Q: What surface does the nanobody cover on this DUF1289 domain-containing protein from Halomonas kenyensis?

Target: MCSRIASPCVGLCSTTLGDPVCRGCQRTDEEITAWPGLSVRQRENRMAELDSLRVRVAGRFLRVVDEARLEEQMRRHRIRYRADQPALSRAVELLRVGRDRIREIGHYGLEPAAGAAGYSAAELHARMSEQLLEEASARRCNLHRDLSSSGCSRS

Starting nanobody: QVQLVESGGGLVRPGGSLRLSCAASGSIDDFYTMGWYRQAPGKQRELVARIFLFGNIDYADSVKGRFTISRDNAKNAVYLQMNSLKPEDTAVYYCNAEDEDIPGVQYWGQGTQVTVSS

A model of the two together, with the target as the first chain:
Amino acid sequence: MCSRIASPCVGLCSTTLGDPVCRGCQRTDEEITAWPGLSVRQRENRMAELDSLRVRVAGRFLRVVDEARLEEQMRRHRIRYRADQPALSRAVELLRVGRDRIREIGHYGLEPAAGAAGYSAAELHARMSEQLLEEASARRCNLHRDLSSSGCSRS
Amino acid sequence: QVQLVESGGGLVRPGGSLRLSCAASGSIDDFYTMGWYRQAPGKQRELVARIFLFGNIDYADSVKGRFTISRDNAKNAVYLQMNSLKPEDTAVYYCNAEDEDIPGVQYWGQGTQVTVSS
Repeated sequence: MCSRIASPCVGLCSTTLGDPVCRGCQRTDEEITAWPGLSVRQRENRMAELDSLRVRVAGRFLRVVDEARLEEQMRRHRIRYRADQPALSRAVELLRVGRDRIREIGHYGLEPAAGAAGYSAAELHARMSEQLLEEASARRCNLHRDLSSSGCSRS
Repeated sequence: QVQLVESGGGLVRPGGSLRLSCAASGSIDDFYTMGWYRQAPGKQRELVARIFLFGNIDYADSVKGRFTISRDNAKNAVYLQMNSLKPEDTAVYYCNAEDEDIPGVQYWGQGTQVTVSS
């Protein structure tokens, strides 16, 4: 259950299963543990970092061609999003929830980016999830950069 | 263009069961909802059950625990299993779907009669 404290939580936290980063929200295990104790400014900064990561990854696979349409369909399907969340970051959550049901992403104000044409919603989500994990893991390593004995490896 | 075709209505004794089926045909994408409404003589049409594309389900209070709705997304079909039928369930049952692409656009079947009588 997500806290009432502002967070990017999507109701699934894979760090409780031992993952060093959450596959759903991209926060590190340390960030999730520390989140209730962060100041408002600290949480806003972390949210912006996570949104930037999602926008960068999702932009490789998707274009948002109608933001109002995306918002309406997310509200209609009761998919939560923040008012300040960028459209491509919202699209990550849309595909996570609907990946096995969506036949046509155009109904949600989305088009595939160049090189992603022909992929199903499930394949788009799977590819995005793989790259989100890679980038969230790299971000975690950068947050631990001064650990001289750290075992972070580049992939 | 979109046509909804119902089947499975009929005459049944109180306590009996029926299964209604509805399949969509035509140029079909996805439906935001599929479901069933009913109208008895002299009464307003009322929701019986509907199932949303992402799995949520609404039931009328009068049918909870007796009726079960299910959906086959691959076939664009919806089913209503009606158990423990009562005379009050007598009505014409209409299949309904709402378009996923265009909010508010609905499609209706022609209706199938369900009669629960001794």

A: It covers an arginine-rich patch of helices and loops, including target Arg76, His77, Arg101 and Tyr108. Numbering is sequential along each chain, without an antibody scheme. All structures and outcomes here are computed, not measured. Mutations are in the binder; the partners they touch are the target's.

Q: What comes of asparagine 56 to tryptophan in CDR2 and glutamate 100 to threonine in CDR3? Asn56 grazes Arg78; Glu100 salt-bridges Arg76 and hydrogen-bonds to Gln73, His77 and Tyr108.

A: Predicted affinity decreases, so the starting design remains the template. Trp56 rests against Arg78, but Thr100 keeps only a backbone bond to Arg76, probably being too short to reach further.

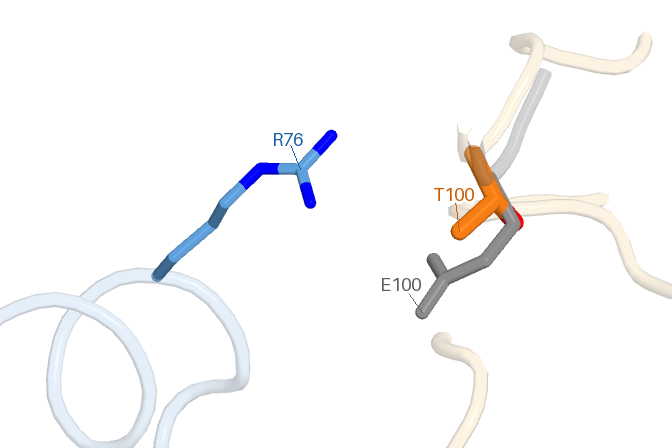
Glutamate 100 to threonine beside Arg76, with the old side chain gray, the new orange and target residues blue. In every panel, a dashed line is a polar contact in that particular model; a bond that most other predictions lack is treated as absent in the text.

Q: And tyrosine 32 to valine in CDR1, with phenylalanine 54 to tyrosine? Tyr32 lies against Arg76 and His77, bonding to the Arg76 backbone; Phe54 touches His77, Ile79, Val97, Gly98, Arg101 and Ile102.

A: Predicted binding is stronger, and this becomes the template. Val32 keeps the packing without the bond, while Tyr54 adds a hydrogen bond to Tyr108. Either mutation could be responsible.

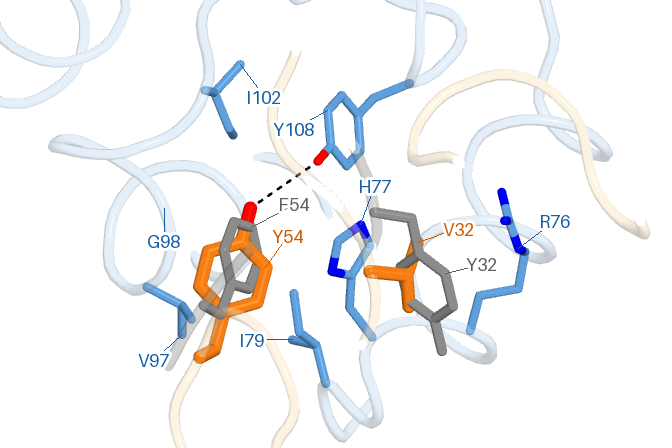
Tyrosine 32 to valine and phenylalanine 54 to tyrosine, near Arg76, His77 and Tyr108.

Q: What about tyrosine 54 to phenylalanine and glutamate 100 to phenylalanine? Both old residues hydrogen-bond to Tyr108.

A: Predicted affinity increases, and both carry forward. Phe54 touches only Val97, while Phe100 settles against His77, Arg101 and Ile102, its backbone bonding to Arg76, His77 and Tyr108. The ring plausibly takes over nonpolar surface that position 54 used to cover.

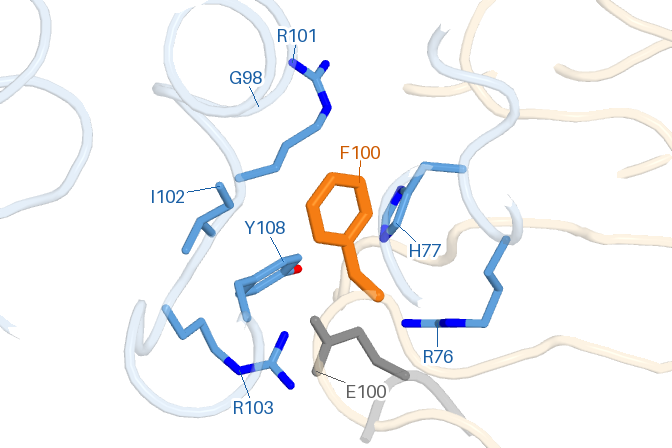
Glutamate 100 to phenylalanine among His77, Arg101 and Ile102.

Q: Next come aspartate 99 to glutamine and proline 103 to tyrosine. Asp99 salt-bridges Arg103 and bonds to Arg76 through its backbone; Pro103 rests on Glu72, Gln73 and Arg76.

A: Predicted binding is far weaker, and no reliable pose emerges. Losing the charge or proline's rigidity might unsettle CDR3, but there are no contacts to judge by.

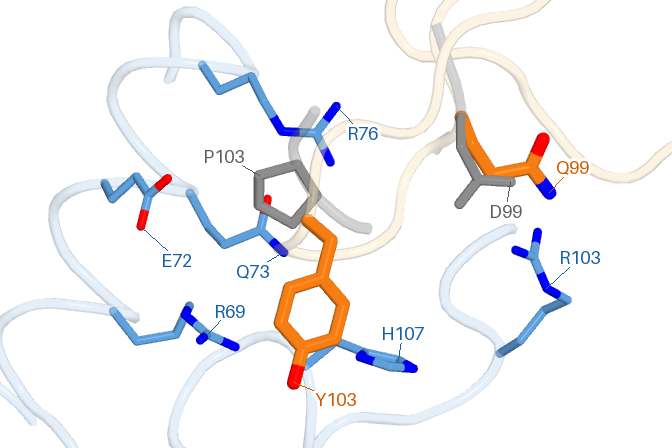
Aspartate 99 to glutamine and proline 103 to tyrosine, overlaid on the earlier pose near Arg76 and Arg103.

Q: How about phenylalanine 100 to tryptophan and aspartate 101 to arginine? Phe100 covers His77, Arg101 and Ile102; Asp101 salt-bridges Arg103 and hydrogen-bonds to Tyr108 and the Arg103 and Glu104 backbones.

A: Predicted affinity is about the same, and the template stays. The binder shifts: Trp100 meets His107, and its own Arg101 makes just a backbone bond to Arg76. A new salt bridge from binder Asp30 to Arg103 may help compensate.

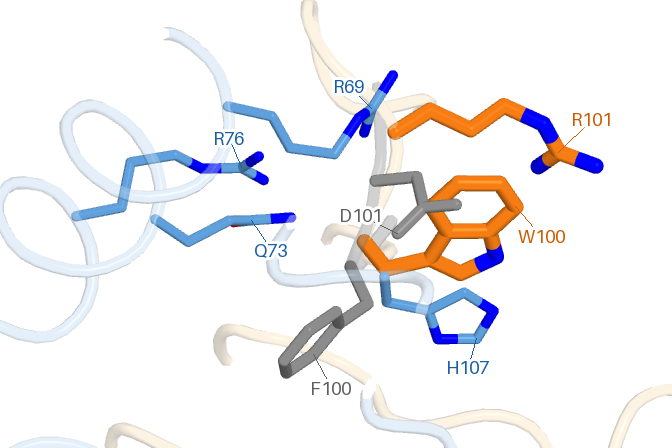
Phenylalanine 100 to tryptophan and aspartate 101 to arginine, near Arg76 and His107.

Q: What follows leucine 53 to tryptophan with phenylalanine 100 to threonine? Both old side chains touch Arg101.

A: The variant has weaker predicted binding. Trp53 still touches Arg101, but Thr100 makes only backbone bonds, to Gln73 and Arg76. The missing ring is a likely cost.

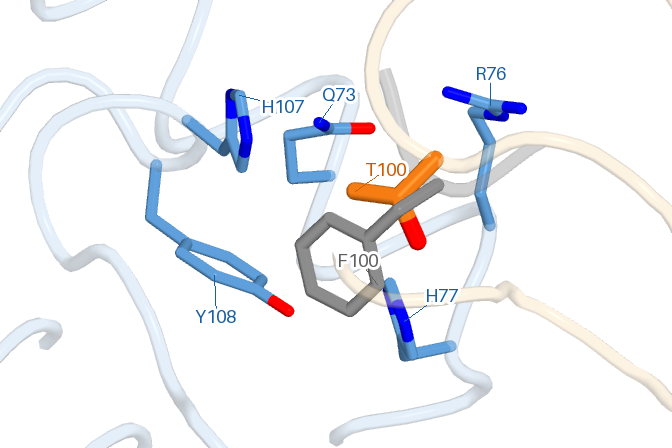
Phenylalanine 100 to threonine near Gln73, Arg76 and His77.

Q: And leucine 53 to glutamine with proline 103 to glutamate, replacing contacts with Arg101 and with Glu72, Gln73 and Arg76, respectively?

A: Predicted affinity decreases sharply. In a shifted pose, Gln53 hydrogen-bonds to His77, and Glu103 pairs with Arg75 but sits near Glu72. Repulsion there and lost salt bridges from binder Asp30 and Asp99 may outweigh the gains.

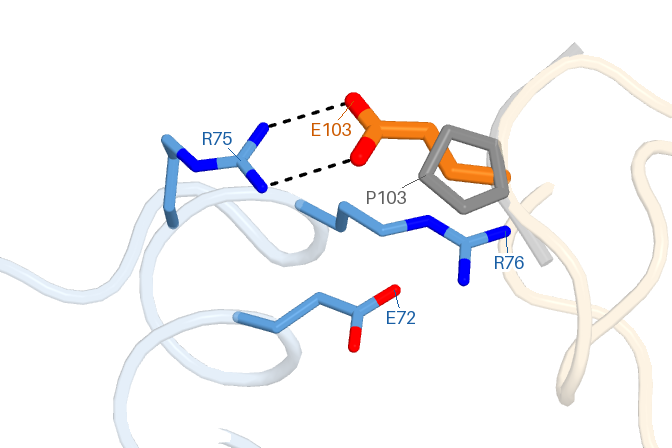
Proline 103 to glutamate near Glu72, Arg75 and Arg76.

Q: What of valine 32 to leucine and leucine 53 to valine? Val32 touches Arg76 and His77; Leu53 touches Arg101.

A: Predicted affinity increases, giving a new template. Both keep their partners, binder Asp29 gains a backbone bond to Arg101, and Phe100 reaches Gly98, though salt bridges from binder Asp30 and Asp101 go. Redistributing bulk may seat the loops better.

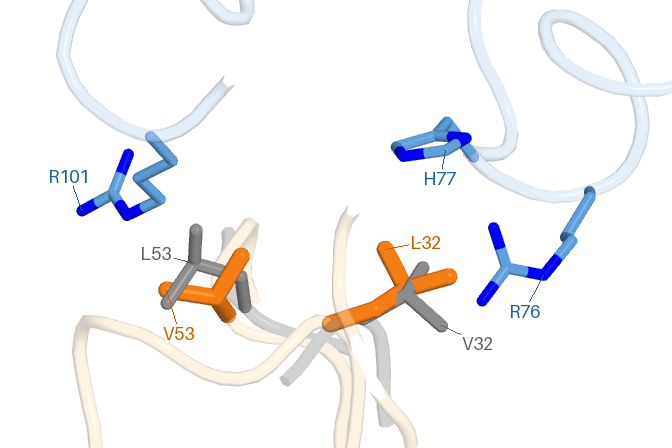
Valine 32 to leucine and leucine 53 to valine, beside Arg76, His77 and Arg101.

Q: How do phenylalanine 54 to leucine and proline 103 to tryptophan fare? Phe54 now contacts His77 and Val97; Pro103 contacts Gln73 and Arg76.

A: Much weaker binding is predicted. Leu54 only brushes Val97, and Trp103 keeps just Arg76. Neither shape seems to fit as closely.

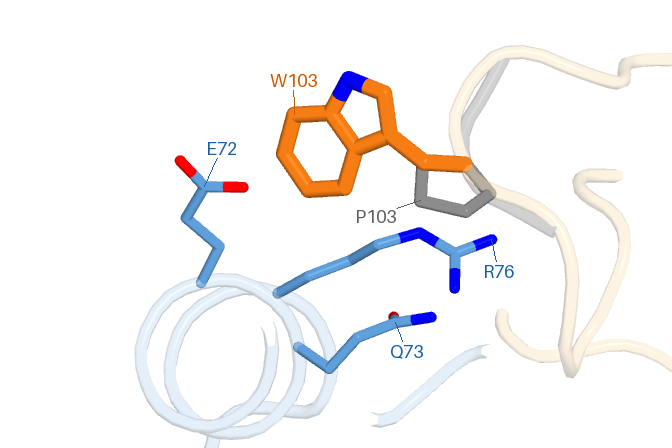
Proline 103 to tryptophan near Gln73 and Arg76.

Q: And leucine 32 to tyrosine with asparagine 56 to serine? Leu32 sits against Arg76 and His77, and Asn56 against Arg78.

A: There is a large decrease in predicted affinity. Tyr32 regains its bond to the Arg76 backbone, but Ser56 hardly reaches Arg78, and binder Asp58 loses its salt bridge there. A looser hold on Arg78 may contribute.

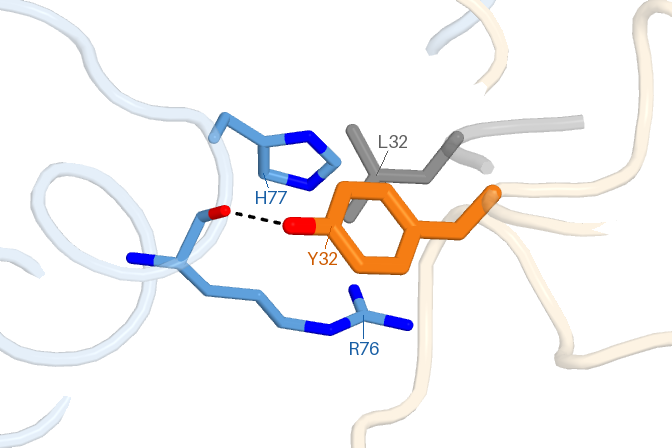
Leucine 32 to tyrosine beside Arg76 and His77.

Q: What about asparagine 56 to glycine, at Arg78, and proline 103 to phenylalanine, at Gln73 and Arg76?

A: Predicted binding is weaker. Gly56 has no lasting contact, and Phe103 touches only Arg76. Both mutations may also make their loops more flexible.

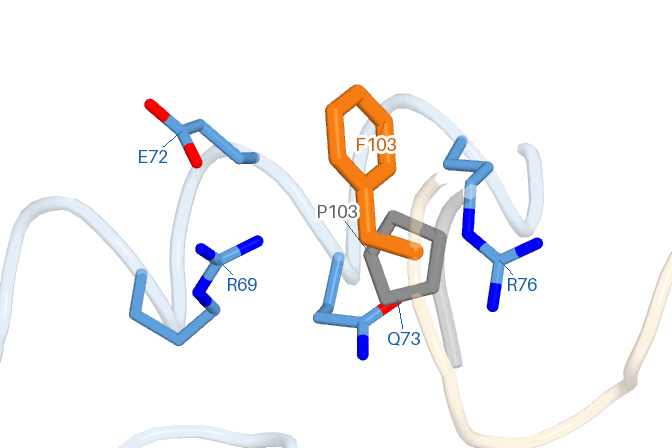
Proline 103 to phenylalanine near Gln73 and Arg76.

Q: Next is phenylalanine 100 to tryptophan with aspartate 101 to alanine. Phe100 spans His77, Gly98, Arg101 and Ile102; Asp101 hydrogen-bonds to Tyr108 and the Arg103 and Glu104 backbones.

A: Predicted affinity decreases greatly, with no trustworthy pose. Tryptophan was tolerated alongside arginine in an earlier template, so suspicion falls on alanine, whose side chain cannot hydrogen-bond.

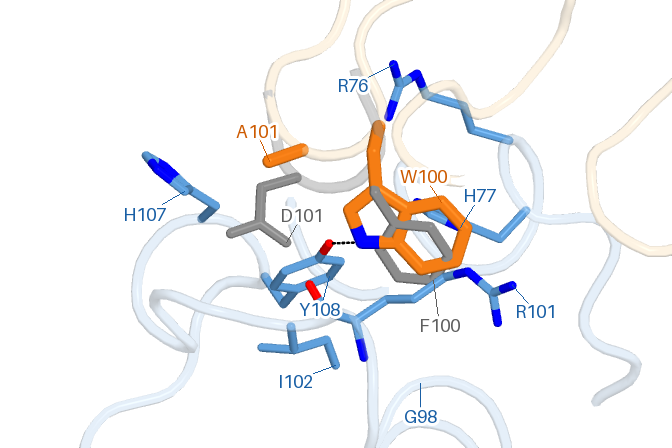
Phenylalanine 100 to tryptophan and aspartate 101 to alanine, near His77, Arg101 and Tyr108.

Q: And phenylalanine 52 to tryptophan with phenylalanine 100 to leucine? Phe52 lies against Arg78, and Phe100 reaches from His77 to Ile102.

A: Binding is predicted to be much weaker. Trp52 retains Arg78. Leu100 keeps the backbone bonds but loses Gly98 and Ile102, suggesting that a smaller hydrophobic group underfills the site.

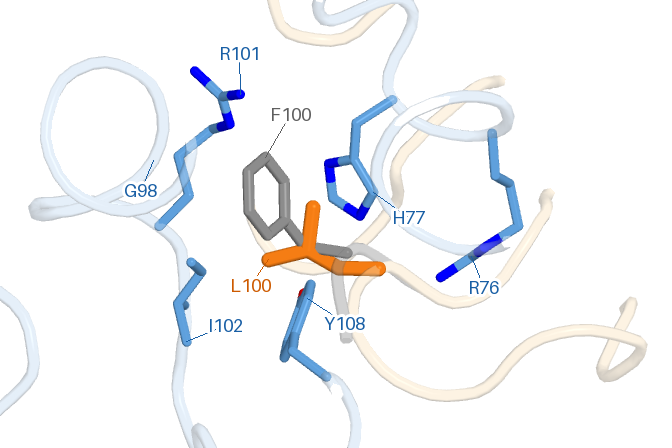
Phenylalanine 100 to leucine among His77, Gly98 and Ile102.

Q: What if phenylalanine 52 to tryptophan, at Arg78, comes with glutamate 98 to aspartate? Glu98 salt-bridges Arg76.

A: Predicted affinity decreases. Trp52 again meets Arg78, while Asp98 scarcely touches Arg76. The charge is unchanged, but the shorter side chain apparently cannot make the bridge.

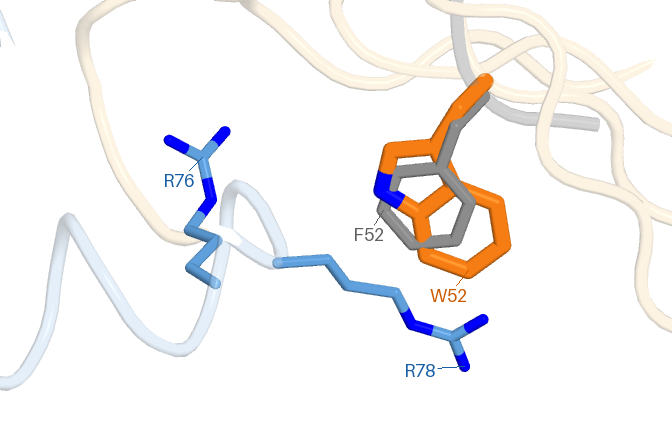
Phenylalanine 52 to tryptophan near Arg76 and Arg78.

Q: How about asparagine 56 to valine, at Arg78, and aspartate 101 to serine? Asp101 touches Ile102, Arg103, Glu104, His107 and Tyr108.

A: Far weaker binding is predicted. Val56 only skims Arg78. Ser101 keeps His107 and Tyr108 but loses the bonds to the Arg103 and Glu104 backbones, which a carboxylate probably serves better.

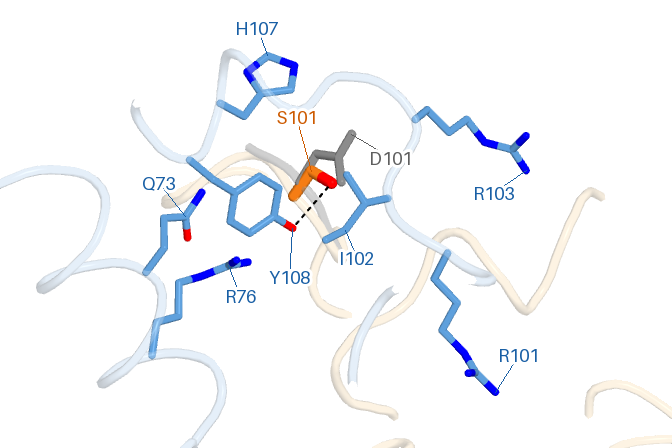
Aspartate 101 to serine near Arg103, His107 and Tyr108.

Q: And leucine 32 to glutamine, at Arg76 and His77, with isoleucine 102 to threonine, at His107?

A: Predicted affinity decreases steeply. Gln32 keeps its partners and bonds to the Arg76 backbone, while Thr102 makes only glancing contacts. Both positions may prefer nonpolar side chains.

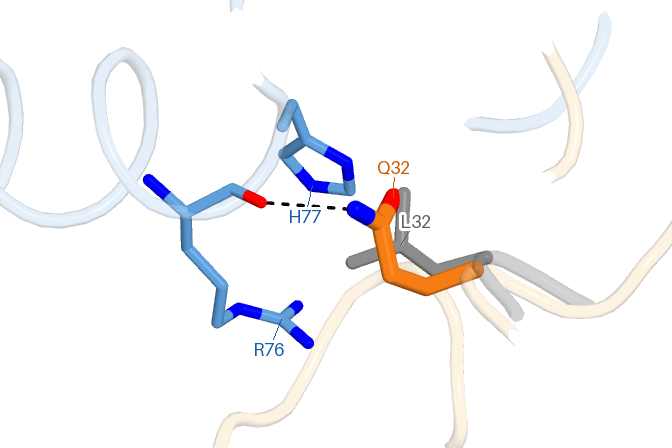
Leucine 32 to glutamine beside Arg76 and His77.

Q: What comes of aspartate 29 to tryptophan and aspartate 101 to methionine? Asp29's backbone bonds to Arg101; Asp101 bonds to Gln73, Arg103, Glu104 and Tyr108.

A: Predicted binding is far weaker, and the binder cannot be placed reliably. Removing negative charges facing a basic surface is a possible cause.

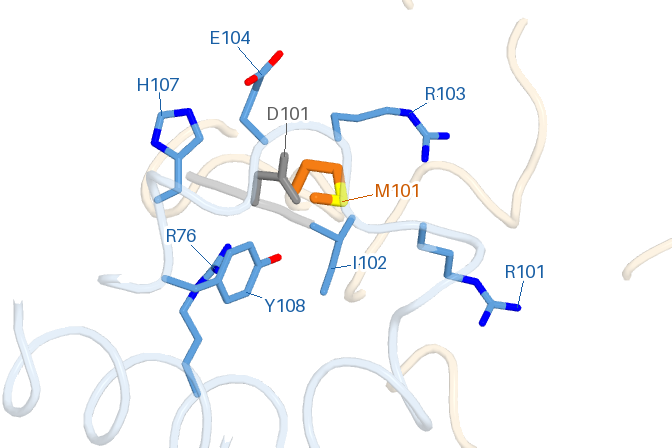
Aspartate 101 to methionine, overlaid on the earlier pose near Arg103, Glu104 and Tyr108.

Q: And valine 53 to isoleucine with phenylalanine 100 to alanine? Both old residues touch Arg101, and Phe100 also covers His77, Gly98 and Ile102.

A: Predicted affinity decreases by a wide margin. Ile53 keeps Arg101, but Ala100 makes only backbone bonds, and binder Asp101 loses Gln73 and Ile102. The ring probably helps position its neighbour too.

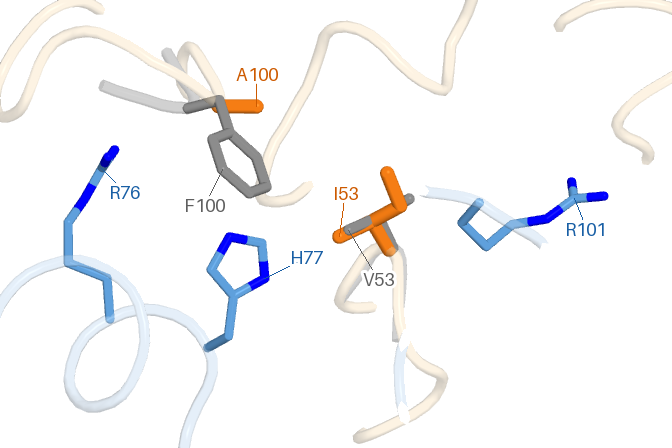
Valine 53 to isoleucine and phenylalanine 100 to alanine, near His77 and Arg101.

Q: Which design comes out best?

A: The template carrying tyrosine 32 to leucine, leucine 53 to valine and glutamate 100 to phenylalanine. Its predicted binding is far stronger than the start's, with a confidently modelled interface.

Final nanobody: QVQLVESGGGLVRPGGSLRLSCAASGSIDDFLTMGWYRQAPGKQRELVARIFVFGNIDYADSVKGRFTISRDNAKNAVYLQMNSLKPEDTAVYYCNAEDFDIPGVQYWGQGTQVTVSS

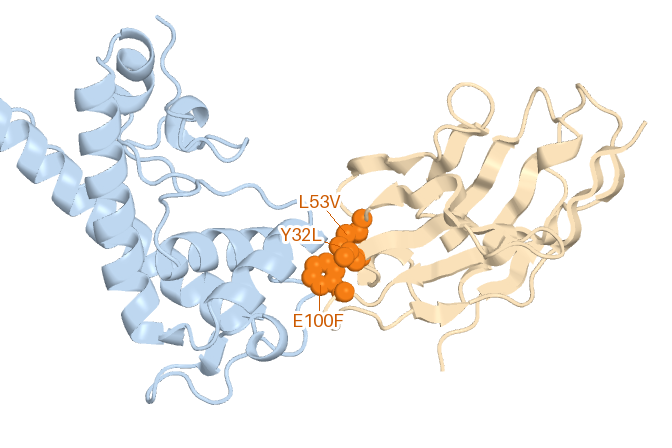
The final complex, target pale blue and binder pale orange, with changed side chains as orange spheres.

Q: What does this target want from a binder?

A: Mutations come in pairs, so individual preferences are inferences. The predictions favor an aromatic ring at binder position 100, with phenylalanine covering target His77, Gly98, Arg101 and Ile102. Beside it, binder Asp101 bonds to the target's backbone and Tyr108; arginine is tolerated there alongside tryptophan, in a shifted pose.

Around that core, they favor nonpolar binder Leu32, Val53 and Ile102, an aromatic residue at 54, and Pro103. Binder Glu98 has the length to reach target Arg76, while binder Phe52, Asn56 and Asp58 hold Arg78. They disfavor small side chains at 56, 100 and 101, replacing the proline, and trading nonpolar packing for polar groups, even when a new hydrogen bond appears.